# Designing a minibinder for a LysR family regulator

The target is a LysR family regulatory helix-turn-helix protein from Cupriavidus sp. YR651.

Target sequence: MDKLREMEIFVAIVDRGSLTAASEKLGMSTPAVLRALNSLEARLGAQLLVRTPRAVRLTEAATSYLEACRRILVAVTAAEDCVTESFRKNPHLQSVDA

Starting binder: SEAERRRRAMRRLLRRIMRRIKKHGMSEEARRKLRARMREIIDESPEPPKSKEDFLTSFLYAAISLGFSKRERRIARRVARELQ

Here is the predicted structure of the unmutated complex.
């Protein structure tokens, strides 16, 4: 699983408040969502979420990481959009890419 | 409480940004989806936005995660800059 996808899954779990709701939103099975979260936490060497019978809660370490993930994901999309926007404003650049 | 006051402030920001997005021509269906997602985040997330900067980042991310077009994402970025 690529790092950006793991970040997207993590943000979805937090924004939706549960693994099940996140899985529905992502079009993934709940086991697959859990595997992605476990992979992310293993790679970071830290727990980001604590699961209780009623809810998903963020660890203290996860608060800053969550906001960083959102900023990273927004920046990736903006960078890609910037390239497309540049081509639209400068038609000559589009002909060179061929 | 402080949390409830913060939520009310974020709901006011949501009303402001949605009015501006309408003026820039985003479709009613896109606006409905975006408003609903942001209300869910503000009211139900275990980590709701705590500042205008966090709200605007979450707003821009919501547009991405909802699968908005490049044009719709451009409108969202423009409006977010206007409210910065």
């Amino acid at each position: 699983m690529d790092k950006l996808r793991e970040m997207e899954i993590f943000v979805a779990i937090v924004d939706r408040g549960s693994l099940t709701a996140a899985s529905e939103k992502l079009g993934m099975s709940t086991p697959a969502v859990l595997r992605a979260l476990n992979s992310l936490e293993a790679r970071l060497g830290a727990q980001l979420l604590v699961r209780t019978p009623r809810a998903v809660r963020l660890t203290e370490a996860a608060t800053s990481y969550l906001e960083a993930c959102r900023r990273i994901l927004v920046a990736v999309t903006a960078a890609e959009d910037c390239v497309t926007e540049s081509f639209r404003k400068n038609p000559h650049l589009q002909s060179v890419d061929a | 409480s402080e949390a409830e006051r913060r939520r009310r402030a974020m709901r006011r920001l949501l009303r402001r940004i949605m009015r501006r997005i309408k003026k820039h021509g985003m479709s009613e269906e896109a606006r409905r989806k975006l408003r609903a997602r942001m209300r869910e985040i503000i009211d139900e997330s275990p980590e709701p936005p705590k500042s205008k900067e966090d709200f605007l980042t979450s707003f821009l991310y919501a547009a991405i995660s909802l699968g908005f077009s490049k044009r719709e994402r451009r409108i969202a970025r423009r409006v977010a800059r206007e409210l910065q």

All structures and binding effects here are computed, and only experiments could confirm them.

## Helix 3 and its flanks

Problem 1. The binder's loop residue Ser45 grazes target Val14, and its Thr57, in helix 3, packs against target Arg70 and Arg71. What do Ser45→Tyr and Thr57→Glu do together?

Solution. The pair is expected to hurt, so the starting binder remains the parent sequence, the best so far. Tyr45 packs against target Val14, Leu66 and Arg70, hydrogen-bonding to the last, while Glu57 keeps only Arg71. Either change could be responsible.

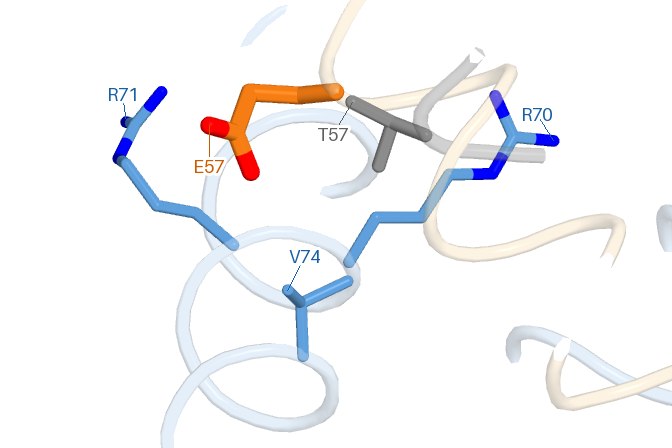
Thr57→Glu beside target Arg70, Arg71 and Val74, with the old side chain gray, the new one orange and target residues blue. Throughout, dashed lines are the polar contacts of just the one model drawn; the text counts only contacts that most of the models share.

Problem 2. Ile64, in binder helix 3, rests on target Val74 and Thr77. How does Ile64→Leu fare?

Solution. No real difference is expected, and the parent sequence stands. Leucine touches only Thr77, while binder Arg77 gains contact with target Ala78. A similarly sized hydrophobic residue seems acceptable.

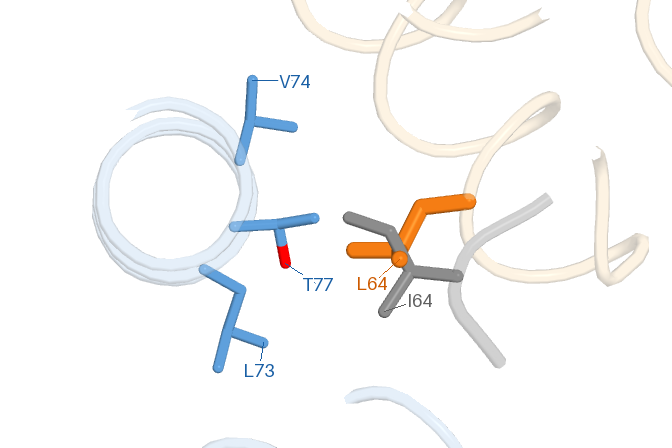
Ile64→Leu with target Leu73, Val74 and Thr77.

Problem 3. Glu40, in binder helix 2, brushes target Asp15 and Arg16. Arg73, in helix 4, packs on target Thr77 and forms a salt bridge with Asp81. What follows from Glu40→Thr with Arg73→Ile?

Solution. This step is expected to hurt and is discarded. Thr40 only grazes Asp15, and Ile73 only grazes Asp81. Losing the arginine's salt bridge and packing is a plausible cause, though the step does not isolate it.

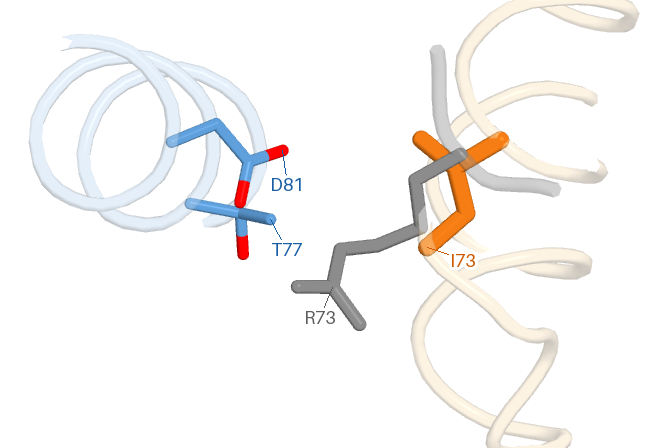
Arg73→Ile with target Thr77 and Asp81.

Problem 4. Does reversing the charge of binder Glu40, at the fringe of target Asp15 and Arg16, matter in Glu40→Lys?

Solution. Predicted binding stays level, so glutamate remains. Lysine finds no lasting partner, although binder Asp54 gains a salt bridge with target Arg71. Position 40 is probably too peripheral for its charge to count.

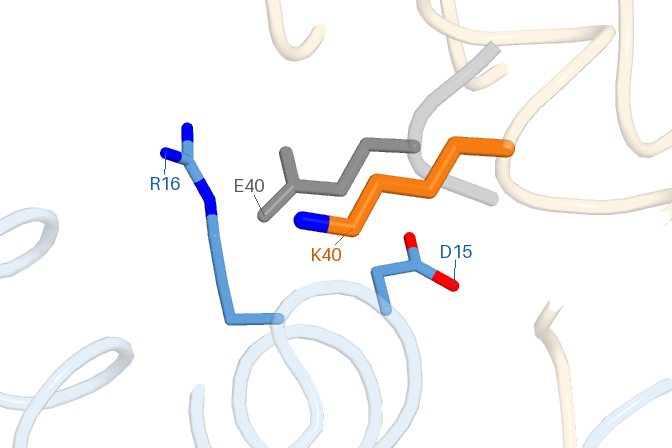
Glu40→Lys with target Asp15 and Arg16.

## Helix 4 and the loop before helix 3

Problem 5. Arg77, in binder helix 4, forms a salt bridge with target Asp81. What does Arg77→Gln do?

Solution. The expected effect is neutral, and the change is not kept. Glutamine has no steady target contact, but binder Lys70 now packs on Asp81. With Arg73 also available to that aspartate, this bridge may be redundant.

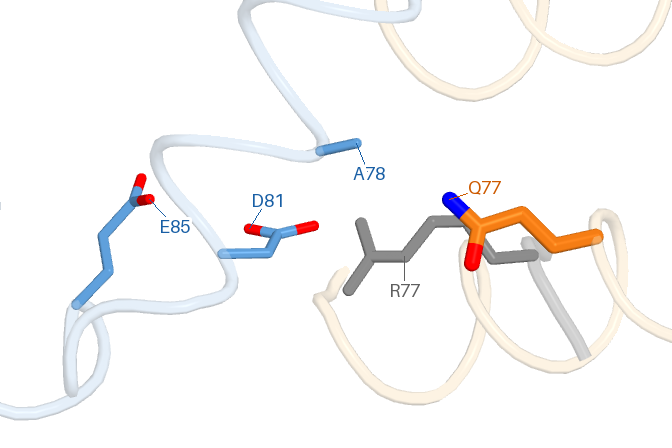
Arg77→Gln with target Ala78, Asp81 and Glu85.

Problem 6. In the same helix, binder Lys70 hydrogen-bonds to target Thr84, and Arg77 pairs with target Asp81. What about Lys70→Arg with Arg77→Tyr?

Solution. Together they are expected to help, and both enter the parent sequence. Binder Arg70 packs against Asp81 and forms a salt bridge with it. Tyr77 lies on target Ala78 and Asp81, hydrogen-bonding to the latter, while binder Arg74 bonds to Asp81's backbone. Combining packing with polar bonds here probably explains the gain, but neither change can claim it alone.

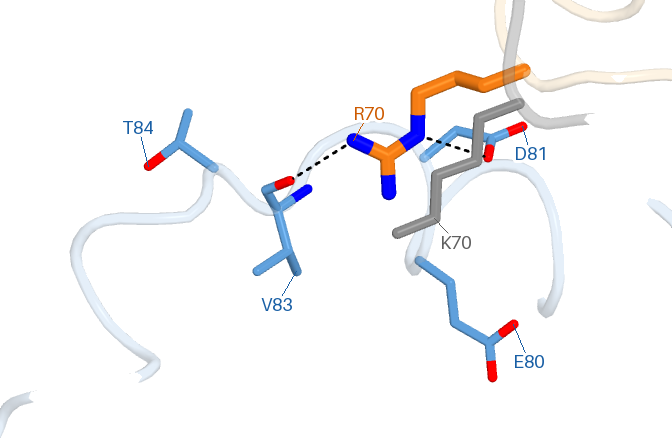
Lys70→Arg with target Glu80, Asp81, Val83 and Thr84.

Problem 7. Glu47, in the binder loop before helix 3, packs against target Leu58. How does Glu47→Ile fare?

Solution. It is expected to hurt badly and is dropped. The variant has no reliable modelled placement, so its contacts are unknown. A branched side chain might distort the loop.

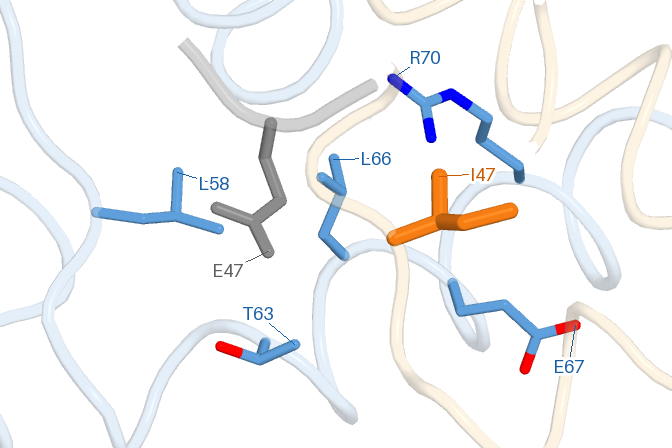
Glu47→Ile laid onto the earlier design's pose, with target Leu58, Thr63, Leu66, Glu67 and Arg70.

Problem 8. Binder Arg70 has packing and a salt bridge with target Asp81. What is the effect of Arg70→Pro?

Solution. Predicted binding is essentially unchanged, and arginine stays. Proline makes no lasting target contact, while binder Pro46 picks up target Val56. The arginine's bridge appears dispensable.

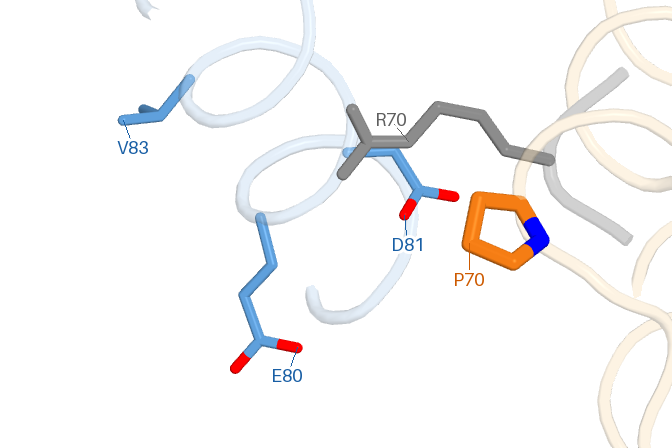
Arg70→Pro with target Glu80, Asp81 and Val83.

## The interface center and its outskirts

Problem 9. Ile21, in binder helix 1, has no steady contact with the target. What comes of Ile21→Met?

Solution. The change is expected to help and joins the parent sequence. Methionine stays clear of the target too, so contacts do not explain the gain. Better packing within the binder is one possibility.

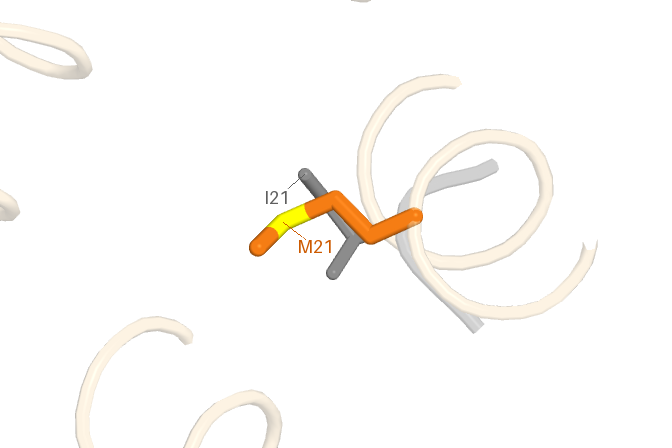
Ile21→Met, with no target residue close enough to draw.

Problem 10. Binder Arg70 still packs and pairs with target Asp81. How does Arg70→Ala compare?

Solution. It is expected neither to help nor to hurt, and is set aside. Alanine just brushes Asp81, and binder Arg74 sits near the like-charged target Arg88. As with proline, removing this arginine seems to cost little.

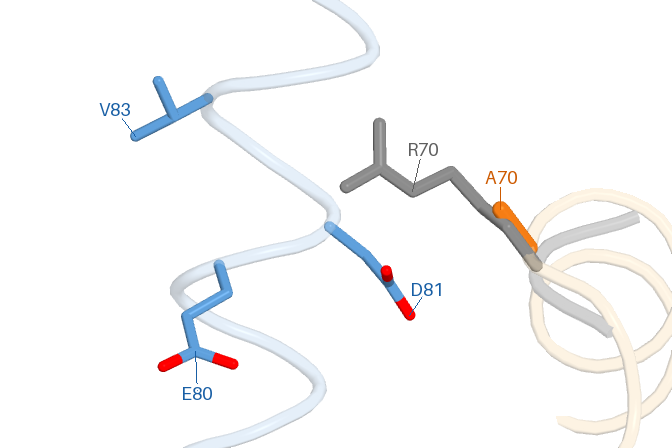
Arg70→Ala with target Glu80, Asp81 and Val83.

Problem 11. Leu60, in binder helix 3, packs against target Val74. What does Leu60→Phe do?

Solution. Phenylalanine is expected to hurt severely, so leucine stays. The ring still touches Val74 and gains no new partner. The contacts give no clear cause, but a bulky, rigid ring may fit poorly here.

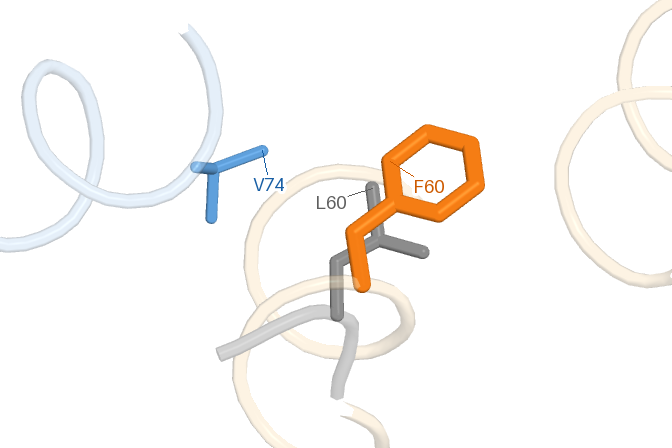
Leu60→Phe with target Val74.

Problem 12. In the current parent sequence, Arg37 of helix 2 holds no steady target contact. What about Arg37→Leu?

Solution. This is expected to hurt and is not retained. Leucine also lacks a partner, and binder Ser58 gains a hydrogen bond to target Arg70. Neither observation accounts for the loss.

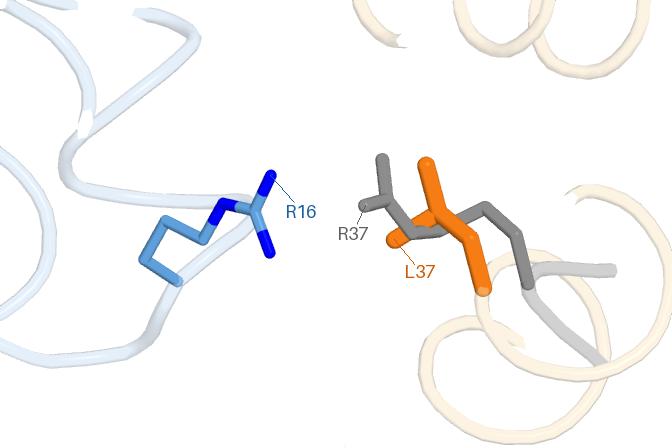
Arg37→Leu with target Arg16.

## Helix 3 and the neighboring helices

Problem 13. Ser58, in binder helix 3, lightly touches target Glu67 and Arg70. How does Ser58→Gln fare?

Solution. Glutamine is expected to help and becomes part of the parent sequence. It packs against target Arg70, probably because its longer, flexible side chain spans a gap while remaining polar enough for these charged surroundings.

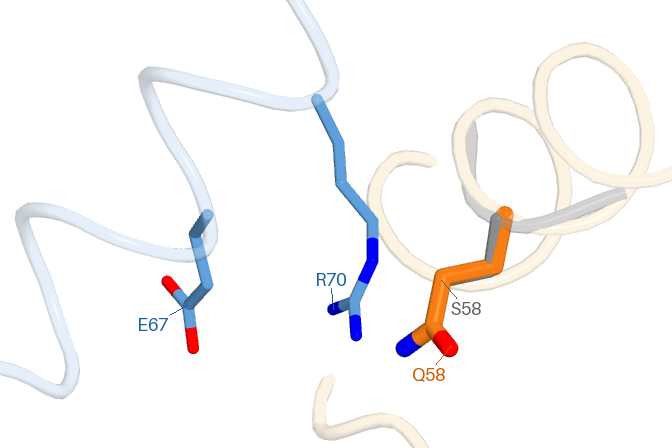
Ser58→Gln with target Glu67 and Arg70.

Problem 14. Asp43, in binder helix 2, lacks a steady target contact. Does Asp43→Glu matter?

Solution. No appreciable effect is expected, and aspartate stays. Glutamate keeps the charge and likewise finds no partner, so the target probably senses little difference.

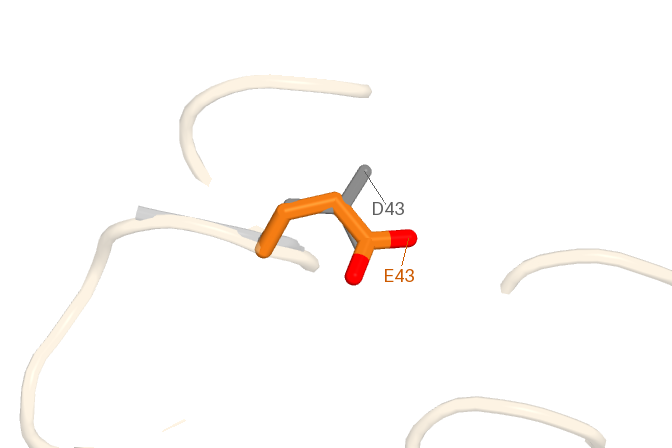
Asp43→Glu, with no target residue near enough to show.

Problem 15. Ser65, in binder helix 3, makes a backbone hydrogen bond with target Lys25. What follows from Ser65→Asp?

Solution. The change is expected to hurt greatly and is rejected. The binder shifts, with Asp65 packing on target Val11 and Asp15 and forming a salt bridge with target Arg70. Binder Thr57 loses target Arg70 and Arg71, and binder Lys33 nears the like-charged target Lys25. Binder Ile64 and Arg73 gain target Leu73 and Glu8, respectively, but repulsion between Asp65 and Asp15 and the lost packing probably outweigh such gains.

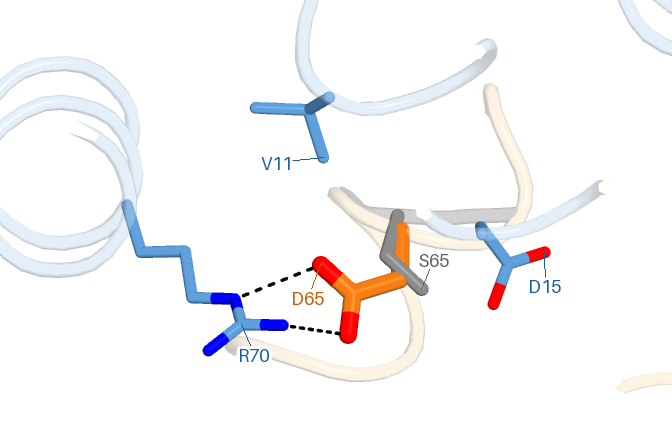
Ser65→Asp, with the old binder laid onto the new pose beside target Val11, Asp15 and Arg70.

Problem 16. Binder Gln58 packs against target Arg70. What does Gln58→Trp do?

Solution. Tryptophan is expected to hurt considerably, so glutamine remains. The ring still packs on that arginine, leaving the cause uncertain. The site may suit a slim polar chain better than a broad aromatic one.

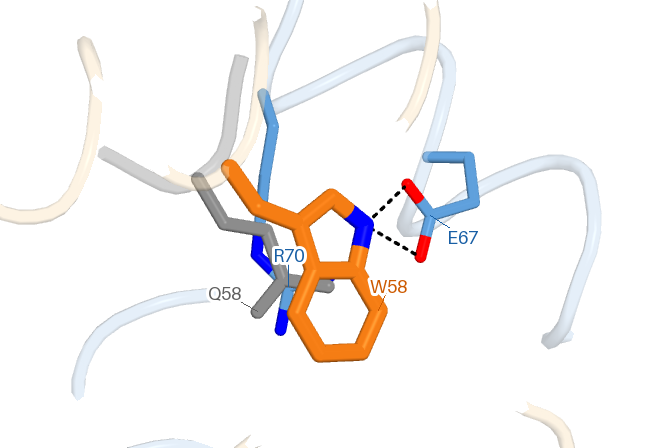
Gln58→Trp with target Glu67 and Arg70.

Problem 17. Binder Arg73 rests on target Thr77 and pairs with Asp81. How does Arg73→Asn fare?

Solution. It is expected to hurt sharply and is discarded. No trustworthy binding arrangement emerges. Like isoleucine in step 3, asparagine lacks arginine's reach and charge, suggesting that this arginine anchors helix 4.

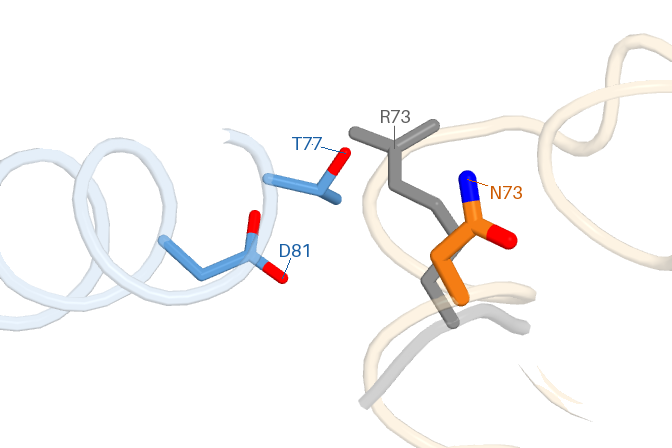
Arg73→Asn with target Thr77 and Asp81.

Problem 18. Binder Ile64 packs against target Val74 and Thr77. What comes of Ile64→Thr?

Solution. Threonine is expected to hurt, and the parent sequence stands. It merely grazes Thr77. Since leucine is tolerated, the position probably needs more hydrophobic bulk than threonine offers.

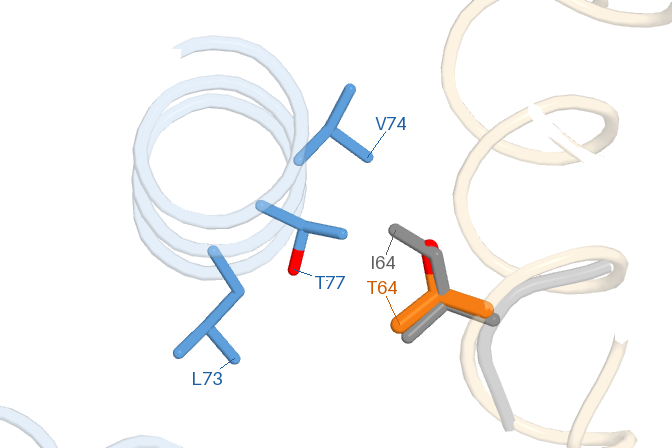
Ile64→Thr with target Leu73, Val74 and Thr77.

## What the target wants

The best design carries Ile21→Met, Ser58→Gln, Lys70→Arg and Arg77→Tyr. It has a confidently modelled interface and is predicted to bind far better than the starting binder.

Final binder: SEAERRRRAMRRLLRRIMRRMKKHGMSEEARRKLRARMREIIDESPEPPKSKEDFLTQFLYAAISLGFSRRERRIAYRVARELQ

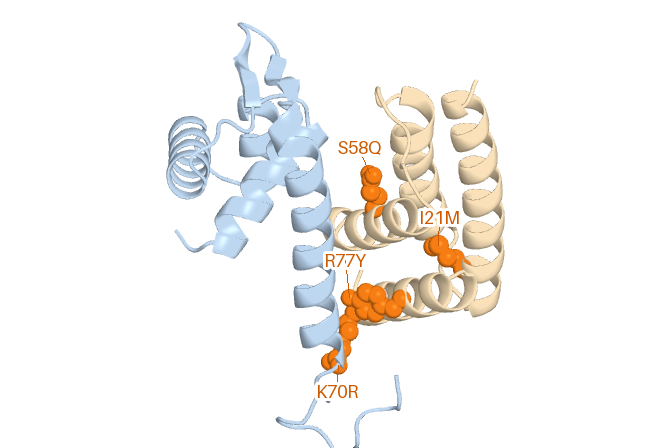
The final complex, with the target pale blue, the binder pale orange and side chains that differ from the start as orange spheres.

On binder helix 3, the predictions favor medium-sized aliphatic residues: Leu60 against target Val74, and isoleucine or leucine at 64 against Thr77. Binder Tyr61, never varied, covers target Val11, Arg70, Leu73 and Val74. Beside this patch, binder Thr57 and a flexible, polar Gln58 pack on target Arg70, while the small, neutral Ser65 sits by target Lys25.

On helix 4, they favor the long, positive Arg73 reaching target Asp81, with Tyr77 providing packing and hydrogen bonds at target Ala78 and Asp81. Binder position 70 is permissive. Elsewhere they favor Met21, Glu47 and Arg37, which forms a salt bridge with target Asp15 in the final model.

The predictions disfavor phenylalanine at binder position 60, tryptophan at 58, threonine at 64, aspartate at 65, isoleucine at 47, leucine at 37 and shorter, uncharged residues at 73.